The target is an HTH marR-type domain-containing protein from Erythrobacter.

Target sequence: MQSFLQNSFPGASFESEKGTTPLSTLKKRDAALSGALGLTTCLKPEAALMLELYEAGKEGRAVTVSVLGLTGGIAPTTTLRYLEALQKKGAVRRIAHKTDHRMTYVELTESAQAAMDAAFGG

Starting minibinder: MSEEVLRRMARAMRRQRREARERYSPEERAEFLREHLEFARFFLDIFSDDGERAFREFLRYLEEQ

Here is the predicted structure of the unmutated complex.
Amino acid sequence: MQSFLQNSFPGASFESEKGTTPLSTLKKRDAALSGALGLTTCLKPEAALMLELYEAGKEGRAVTVSVLGLTGGIAPTTTLRYLEALQKKGAVRRIAHKTDHRMTYVELTESAQAAMDAAFGG
Amino acid sequence: MSEEVLRRMARAMRRQRREARERYSPEERAEFLREHLEFARFFLDIFSDDGERAFREFLRYLEEQ
């Protein structure tokens, strides 16, 4: 067995974070408040959708209109309404699937991506 | 919206203004900046409890050197 297995690893406390970021702070506050209120999230719907798209983009994961907002418990028709508002403001764009017209991808625009990176990147 | 976030956004906007100066005519540059400020206000409205106050502070940091 290896030598670092004798007792508690001395560096355990050093794993706690210097990595607190504005994004982690936002998410922590939302989780605390929403949990206290019995809600999925207390973020405004537009913010929640942008955050979902931002995180998906960082993971290289494509998001379709049909999937967007489901983890936040937002009804599909309500999601479409907010998506249209975001599109009018230049925050998102829709990209039609090449072979299946019922599928539409959603992504942040360059402006929205830059704003999210400025505010929360890190 | 914390002071750190607003200052980060202001630094990013200053960079965009510099890049726009190199790419656009004065009239195009003015429209570019207007659109980006409008987007910044929208962004702060959806991510802040008081978007108007956040935007005022953002503008103040934007004009600091």

All structures and outcomes here were computed rather than measured, with each change judged by how a structure prediction model scored the interface.

## Mutant 1: Phe43Asn

Phe43, on the binder's second helix, lay against the target's Met50, Ala115, Met116, Ala119 and Phe120. With asparagine there, the mutant scored far below the starting design, and the model could not place it reliably. A polar amide probably suited this greasy patch poorly, finding few partners to replace the water it would shed.

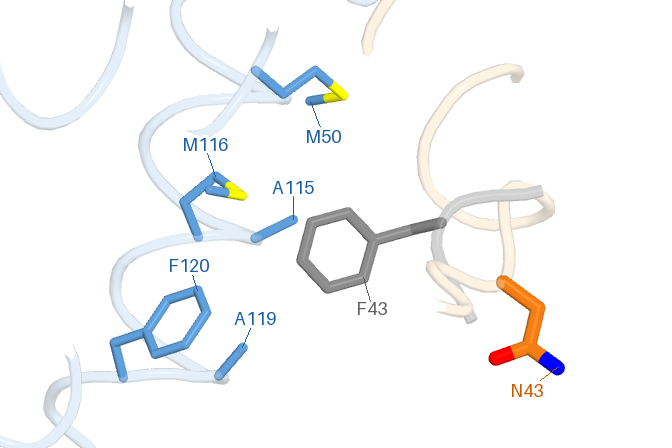
Phe43Asn beside target Met50, Met116 and Phe120, with the old side chain gray, the new one orange and target residues blue. Dashes in these pictures mark polar contacts in a single prediction; the discussion ignores those that don't recur across predictions.

## Mutant 2: Arg8Val

From the first helix, the binder's Arg8 hydrogen-bonded to the target backbone at Asp117, Ala118 and Gly121, and also rested on Ala118. Predicted binding was greatly reduced, and no dependable binding mode emerged. Valine's short side chain cannot donate hydrogen bonds, so it likely left the end of this target helix without an anchor.

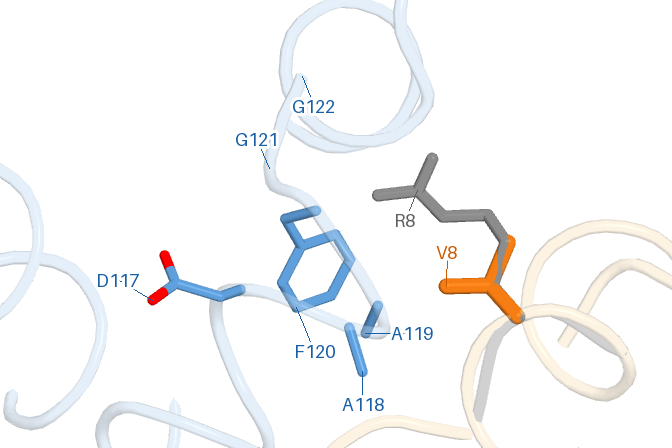
Arg8Val overlaid on the earlier pose, near target Asp117, Ala118 and Gly121.

## Mutant 3: Phe39Leu + Phe47Met

Two rings on the binder's second helix were replaced. Phe39 had touched the target's Ala91, Ser111, Ala112 and Ala115, and Phe47 its Leu26, Ala47, Met50, Met116 and Phe120. The pair scored well below the running best, with an uncertain placement. Both replacements were hydrophobic, which suggested that shape mattered too, though either could have been responsible.

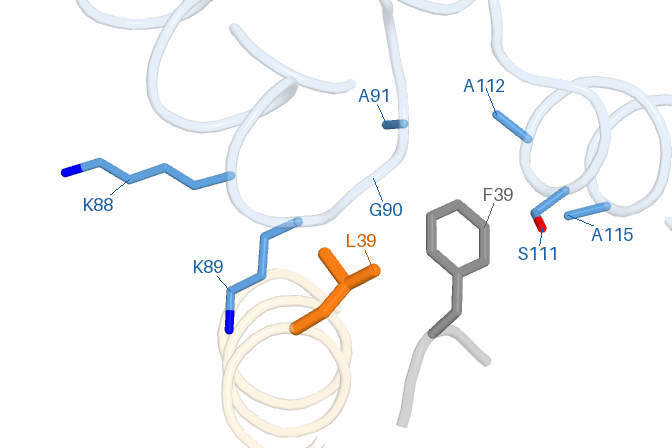
Phe39Leu superimposed on the earlier pose, by target Ala91, Ser111, Ala112 and Ala115.

## Mutant 4: Phe39Pro + Ser48Tyr

The binder's Phe39 covered the small residues around target Ala112, while its Ser48, in a loop, only grazed target Lys44. Changing both sharply reduced predicted binding and left the complex unresolved. Proline may have disrupted the helix as well as removing the ring, but the tyrosine's share could not be separated.

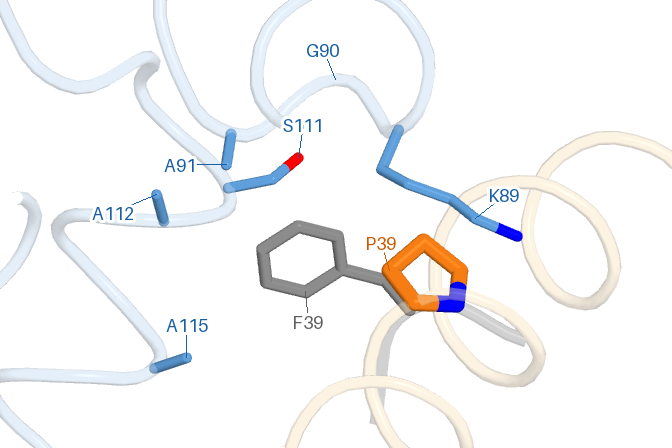
Phe39Pro overlaid on the earlier pose, near target Ala91, Ser111 and Ala112.

## Mutant 5: Phe39Leu

This time leucine alone replaced the ring that spanned target Ala91, Ser111, Ala112 and Ala115. The mutant scored below the running best.

Leu39 kept most of those neighbours but missed Ala115. The binder's His36 gained a hydrogen bond and close contact with target Ser111, while its Phe43 lost target Met50. A broad ring seemed to cover this surface better. The milder drop than in mutant 3 also implicated Phe47Met there.

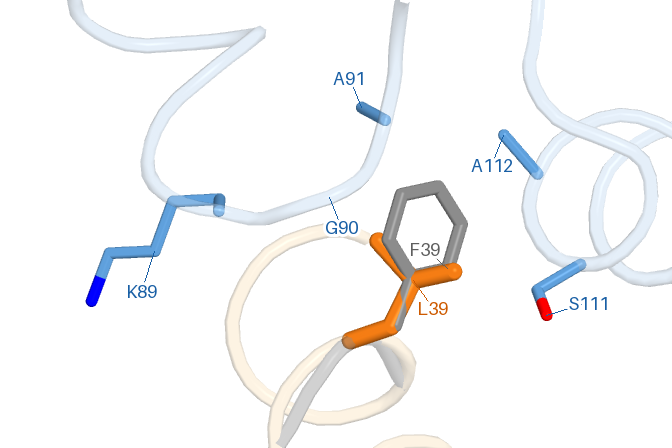
Phe39Leu by target Ala91, Ser111 and Ala112, with the old binder laid onto the new pose.

## Mutant 6: Arg8Lys

Lysine preserved the positive charge of the binder's Arg8, which bonded to the backbone of target Asp117, Ala118 and Gly121. Predicted binding was reduced.

Lys8 still touched Ala118 but hydrogen-bonded only to Gly121. The binder shifted, its Met9 leaving target Ala119 and its Phe47 leaving target Leu26. Arginine's forked guanidinium group can reach several carbonyls at once, which may explain why lysine was only a partial substitute and valine a poorer one.

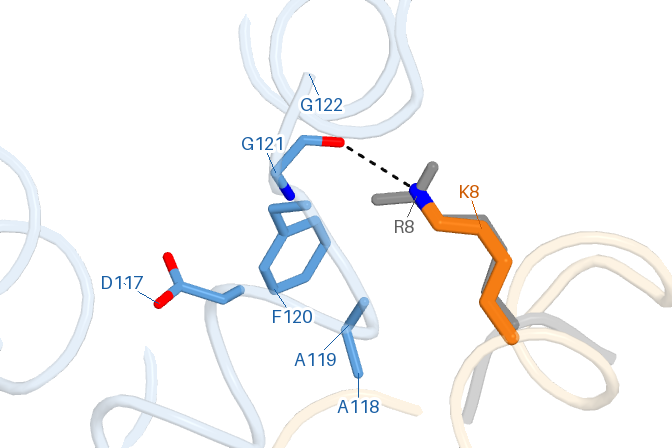
Arg8Lys next to target Asp117, Ala118 and Gly121.

## Mutant 7: Phe43Val

A small hydrophobic residue took the place of the binder's Phe43, which had reached from target Met50 across to Phe120. Predicted binding was essentially unchanged, and the starting design remained the running best.

Val43 touched only target Ala115. Elsewhere, the binder's Met9 and Ala12 gained target Ala118 and its Glu35 hydrogen-bonded to target Ser111, although Arg8 lost its bond to Ala118 and Phe47 lost target Met50. The gains may have offset the losses. Set beside asparagine, valine suggested that being nonpolar mattered more here than being large.

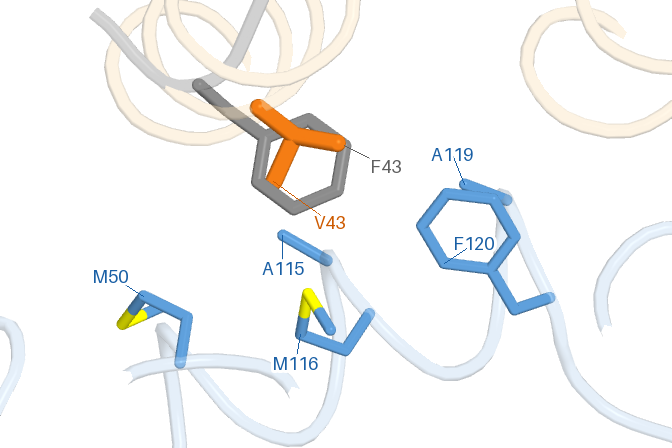
Phe43Val facing target Met50, Ala115, Met116, Ala119 and Phe120.

## Mutant 8: Phe47Val

The same swap was made one helical turn along, where the binder's Phe47 nestled among target Leu26, Ala47, Met50, Met116 and Phe120. It scored far below the running best, and the model found no convincing fit. Valine was probably too short to fill this hydrophobic pocket.

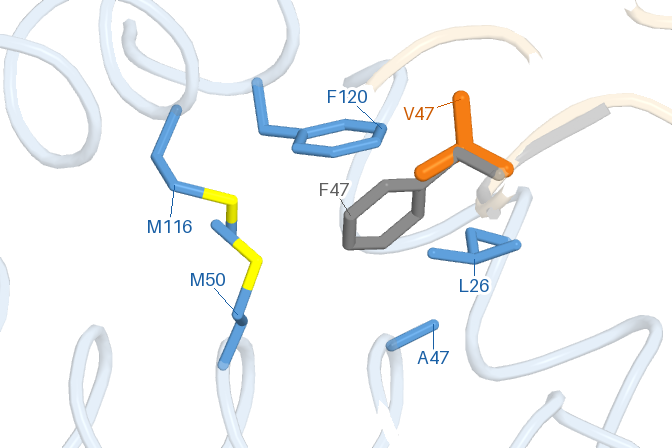
Phe47Val superimposed on the earlier pose, among target Leu26, Ala47, Met50, Met116 and Phe120.

## Mutant 9: Ile46Trp + Phe47Tyr

Two neighbouring binder residues grew: Ile46, which leaned on target Glu46 and Met50, and Phe47, in the pocket beside it. Predicted binding fell steeply, with no trustworthy arrangement of the chains. Tryptophan may have crowded the interface, or tyrosine may have buried an unpaired hydroxyl.

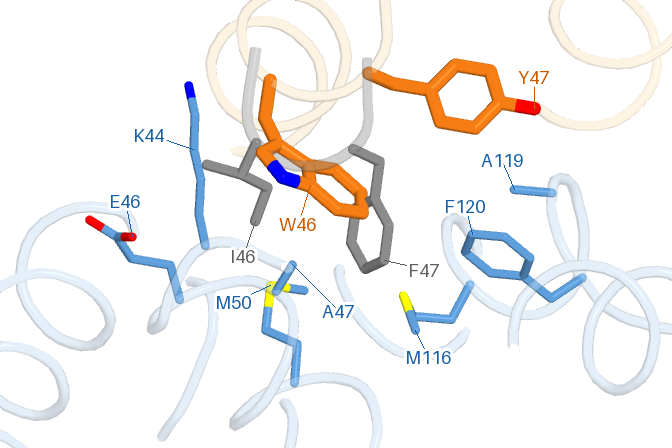
Ile46Trp + Phe47Tyr near target Glu46, Ala47, Met50, Met116 and Phe120.

## Mutant 10: Met9Tyr + Phe43Ile

The binder's Met9 had touched target Ala119, which also formed part of the patch under its Phe43. Together these changes scored below the running best.

Tyr9 met target Ala115 instead, Ile43 retained only target Met50, and the binder's Val5 gained target Phe120. Since valine had been tolerated at position 43, lost bulk alone seemed an unlikely cause. The tyrosine or isoleucine's particular shape could have contributed.

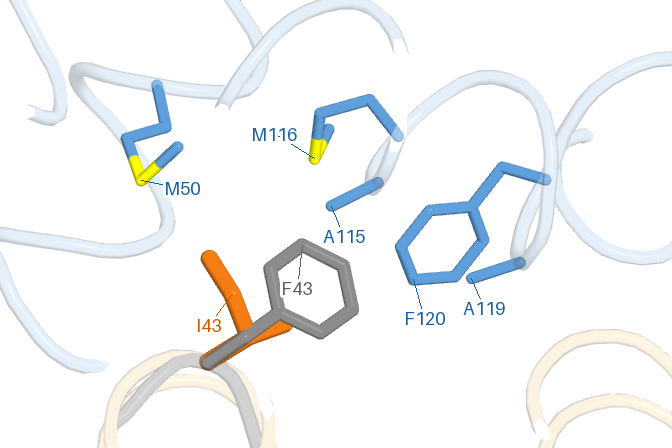
Phe43Ile beside target Met50, Ala115, Met116, Ala119 and Phe120.

## Mutant 11: Phe42Asp + Phe47Met

The binder's Phe42 rested on target Leu86 and Lys89, and its Phe47 occupied the pocket by target Met116. This combination greatly reduced predicted binding, and its placement was unreliable. Aspartate could in principle pair with Lys89, but it also put a charge near a leucine. Losing the Phe47 ring was another plausible cause.

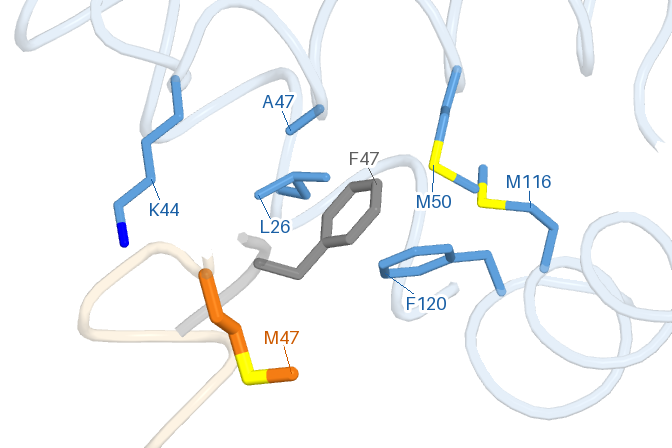
Phe47Met overlaid on the earlier pose, among target Leu26, Ala47, Met50, Met116 and Phe120.

## Mutant 12: Glu31Arg + Phe42Leu

On the binder's second helix, Glu31 had no lasting contact with the target, whereas Phe42 lay on target Leu86 and Lys89. Predicted binding improved, and this mutant became the running best.

Arg31 made no consistent contact either, and Leu42 merely brushed Lys89. The binder's Met9 gained target Ala118, while its Phe47 lost target Leu26. These contacts did not explain the improvement, and neither change could be credited alone. Both were carried forward.

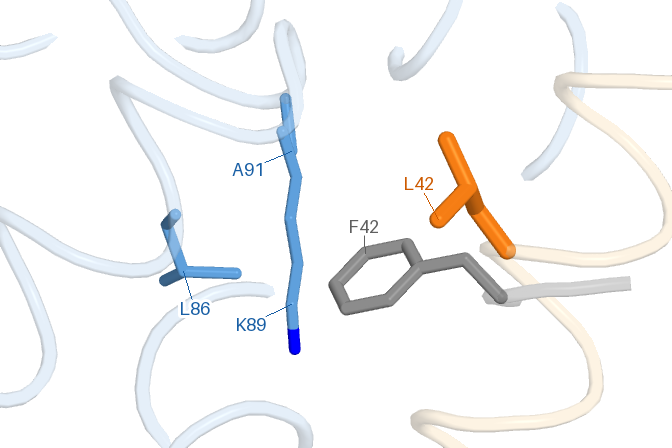
Phe42Leu near target Leu86, Lys89 and Ala91.

## Mutant 13: Arg8Val + Phe43Trp

In the new running best, Arg8 touched target Pro22 and hydrogen-bonded to the backbone of target Ala118, Ala119 and Gly121. The binder's Phe43 covered target Met50, Ala115, Met116 and Ala119. Replacing both gave a score far below that design and no credible complex. Arg8Val alone had done similar damage earlier, so this said little about tryptophan.

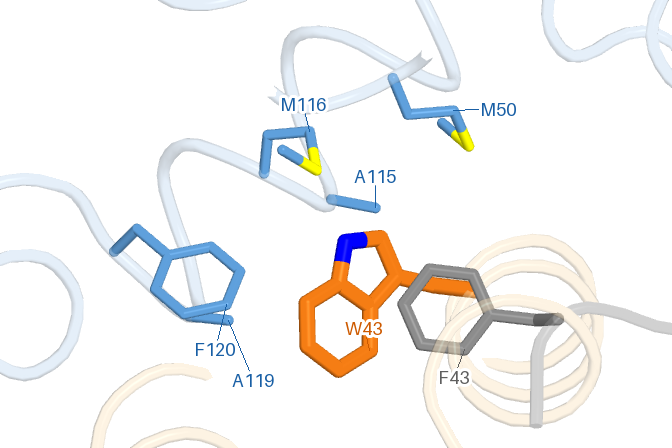
Phe43Trp by target Met50, Ala115, Met116, Ala119 and Phe120.

## Mutant 14: Phe39Lys

A flexible, charged side chain replaced the binder ring lying over target Ala91, Ser111, Ala112 and Ala115. Predicted binding was heavily reduced.

Lys39 kept only Ser111. The binder's Phe43 traded target Met50 for Phe120, and its Met9 lost target Ala118. The alanine-rich surface apparently favored a broad nonpolar face, which leucine had partly supplied and lysine could not.

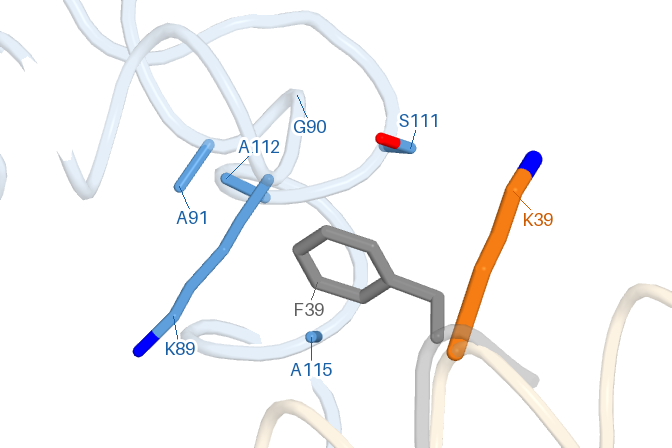
Phe39Lys near target Ala91, Ser111, Ala112 and Ala115.

## Mutant 15: Ala12Lys

Ala12, on the binder's first helix, sat against target Ala118. The lysine mutant scored well below the running best, and the model did not settle on a position for it. Two touching alanines leave little room, so the longer side chain may have pushed the helices apart.

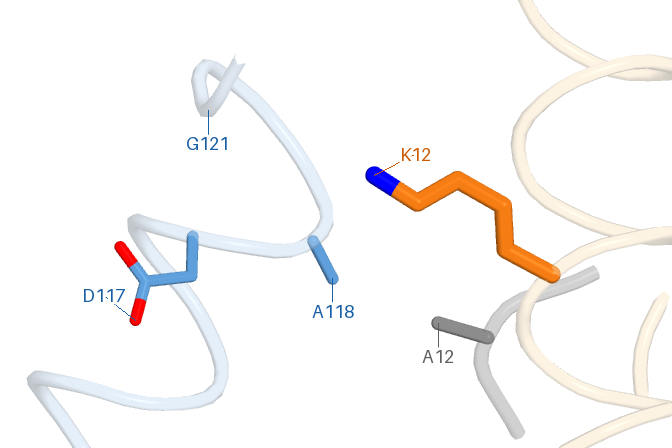
Ala12Lys superimposed on the earlier pose, near target Asp117, Ala118 and Gly121.

## Mutant 16: Asp45Asn

Near the end of the binder's second helix, Asp45 used its backbone to hydrogen-bond with target Lys44. The neutral amide version scored above the running best and replaced it.

Asn45 kept the backbone bond, and the binder's Leu42 settled more firmly against target Lys89. Removing a negative charge may have eased repulsion from target Glu46, though no side-chain contact confirmed this.

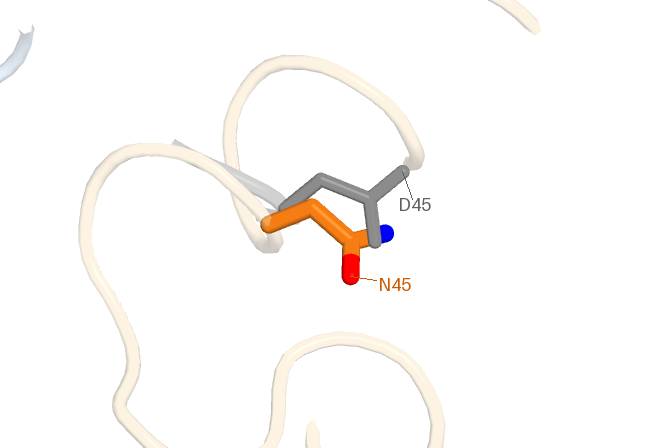
Asp45Asn, with no target residue close enough to be drawn.

## Mutant 17: Ile46Leu

The binder's Ile46, now touching target Glu46, Ala47 and Met50, was exchanged for its isomer. Predicted binding dropped sharply, leaving the binder's position in doubt, and the change was discarded. The two residues have similar size and chemistry, so isoleucine's branch close to the backbone probably mattered for the fit.

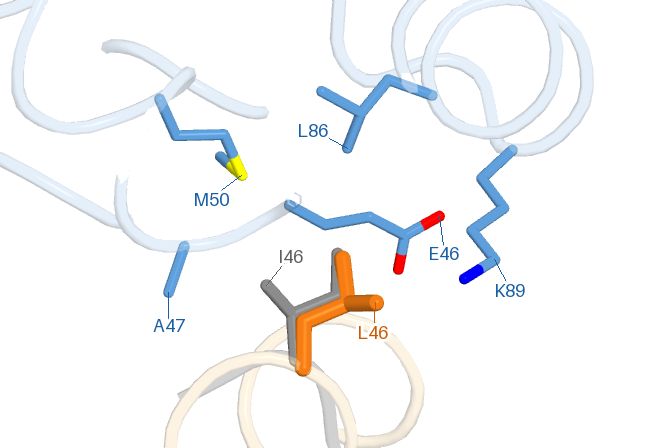
Ile46Leu overlaid on the earlier pose, by target Glu46, Ala47 and Met50.

## What this target wants from a binder

The best design was mutant 16, carrying Glu31Arg + Phe42Leu + Asp45Asn. It scored far above the start, with a confidently predicted interface.

Final sequence: MSEEVLRRMARAMRRQRREARERYSPEERARFLREHLEFARLFLNIFSDDGERAFREFLRYLEEQ

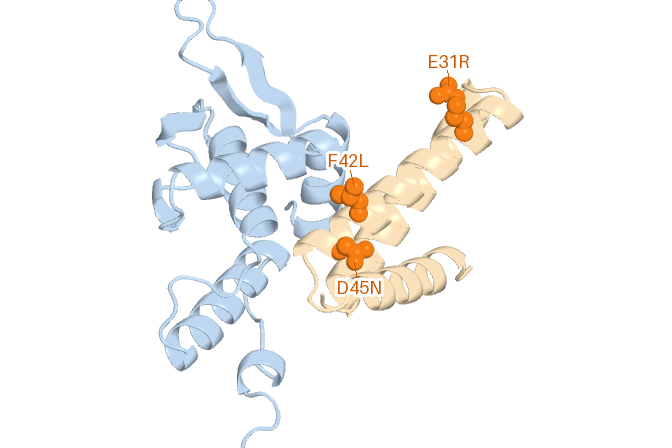
The final complex, with the target pale blue, the binder pale orange and the changed side chains as orange spheres.

The predictions favored a hydrophobic face on the binder's second helix: Phe39 over the target's small residues around Ala112, Ile46 against target Met50, and Phe47 in the pocket lined by target Ala47, Met50, Met116 and Phe120. Binder position 43 needed a nonpolar side chain, though valine served about as well as phenylalanine.

On the first helix, they favored Arg8 bonding to the target backbone around Ala118 to Gly121, with a small Ala12 nearby. Val5 and Met9 added contact with target Ala119.

The gains came at the margins, from neutral Asn45 and from Leu42 paired with Arg31. The changes to avoid, by these predictions, were polar or charged side chains on the hydrophobic face, a smaller residue at binder position 39 or 47, and bulk at 12. Even the conservative-looking Arg8Lys and Ile46Leu reduced predicted binding.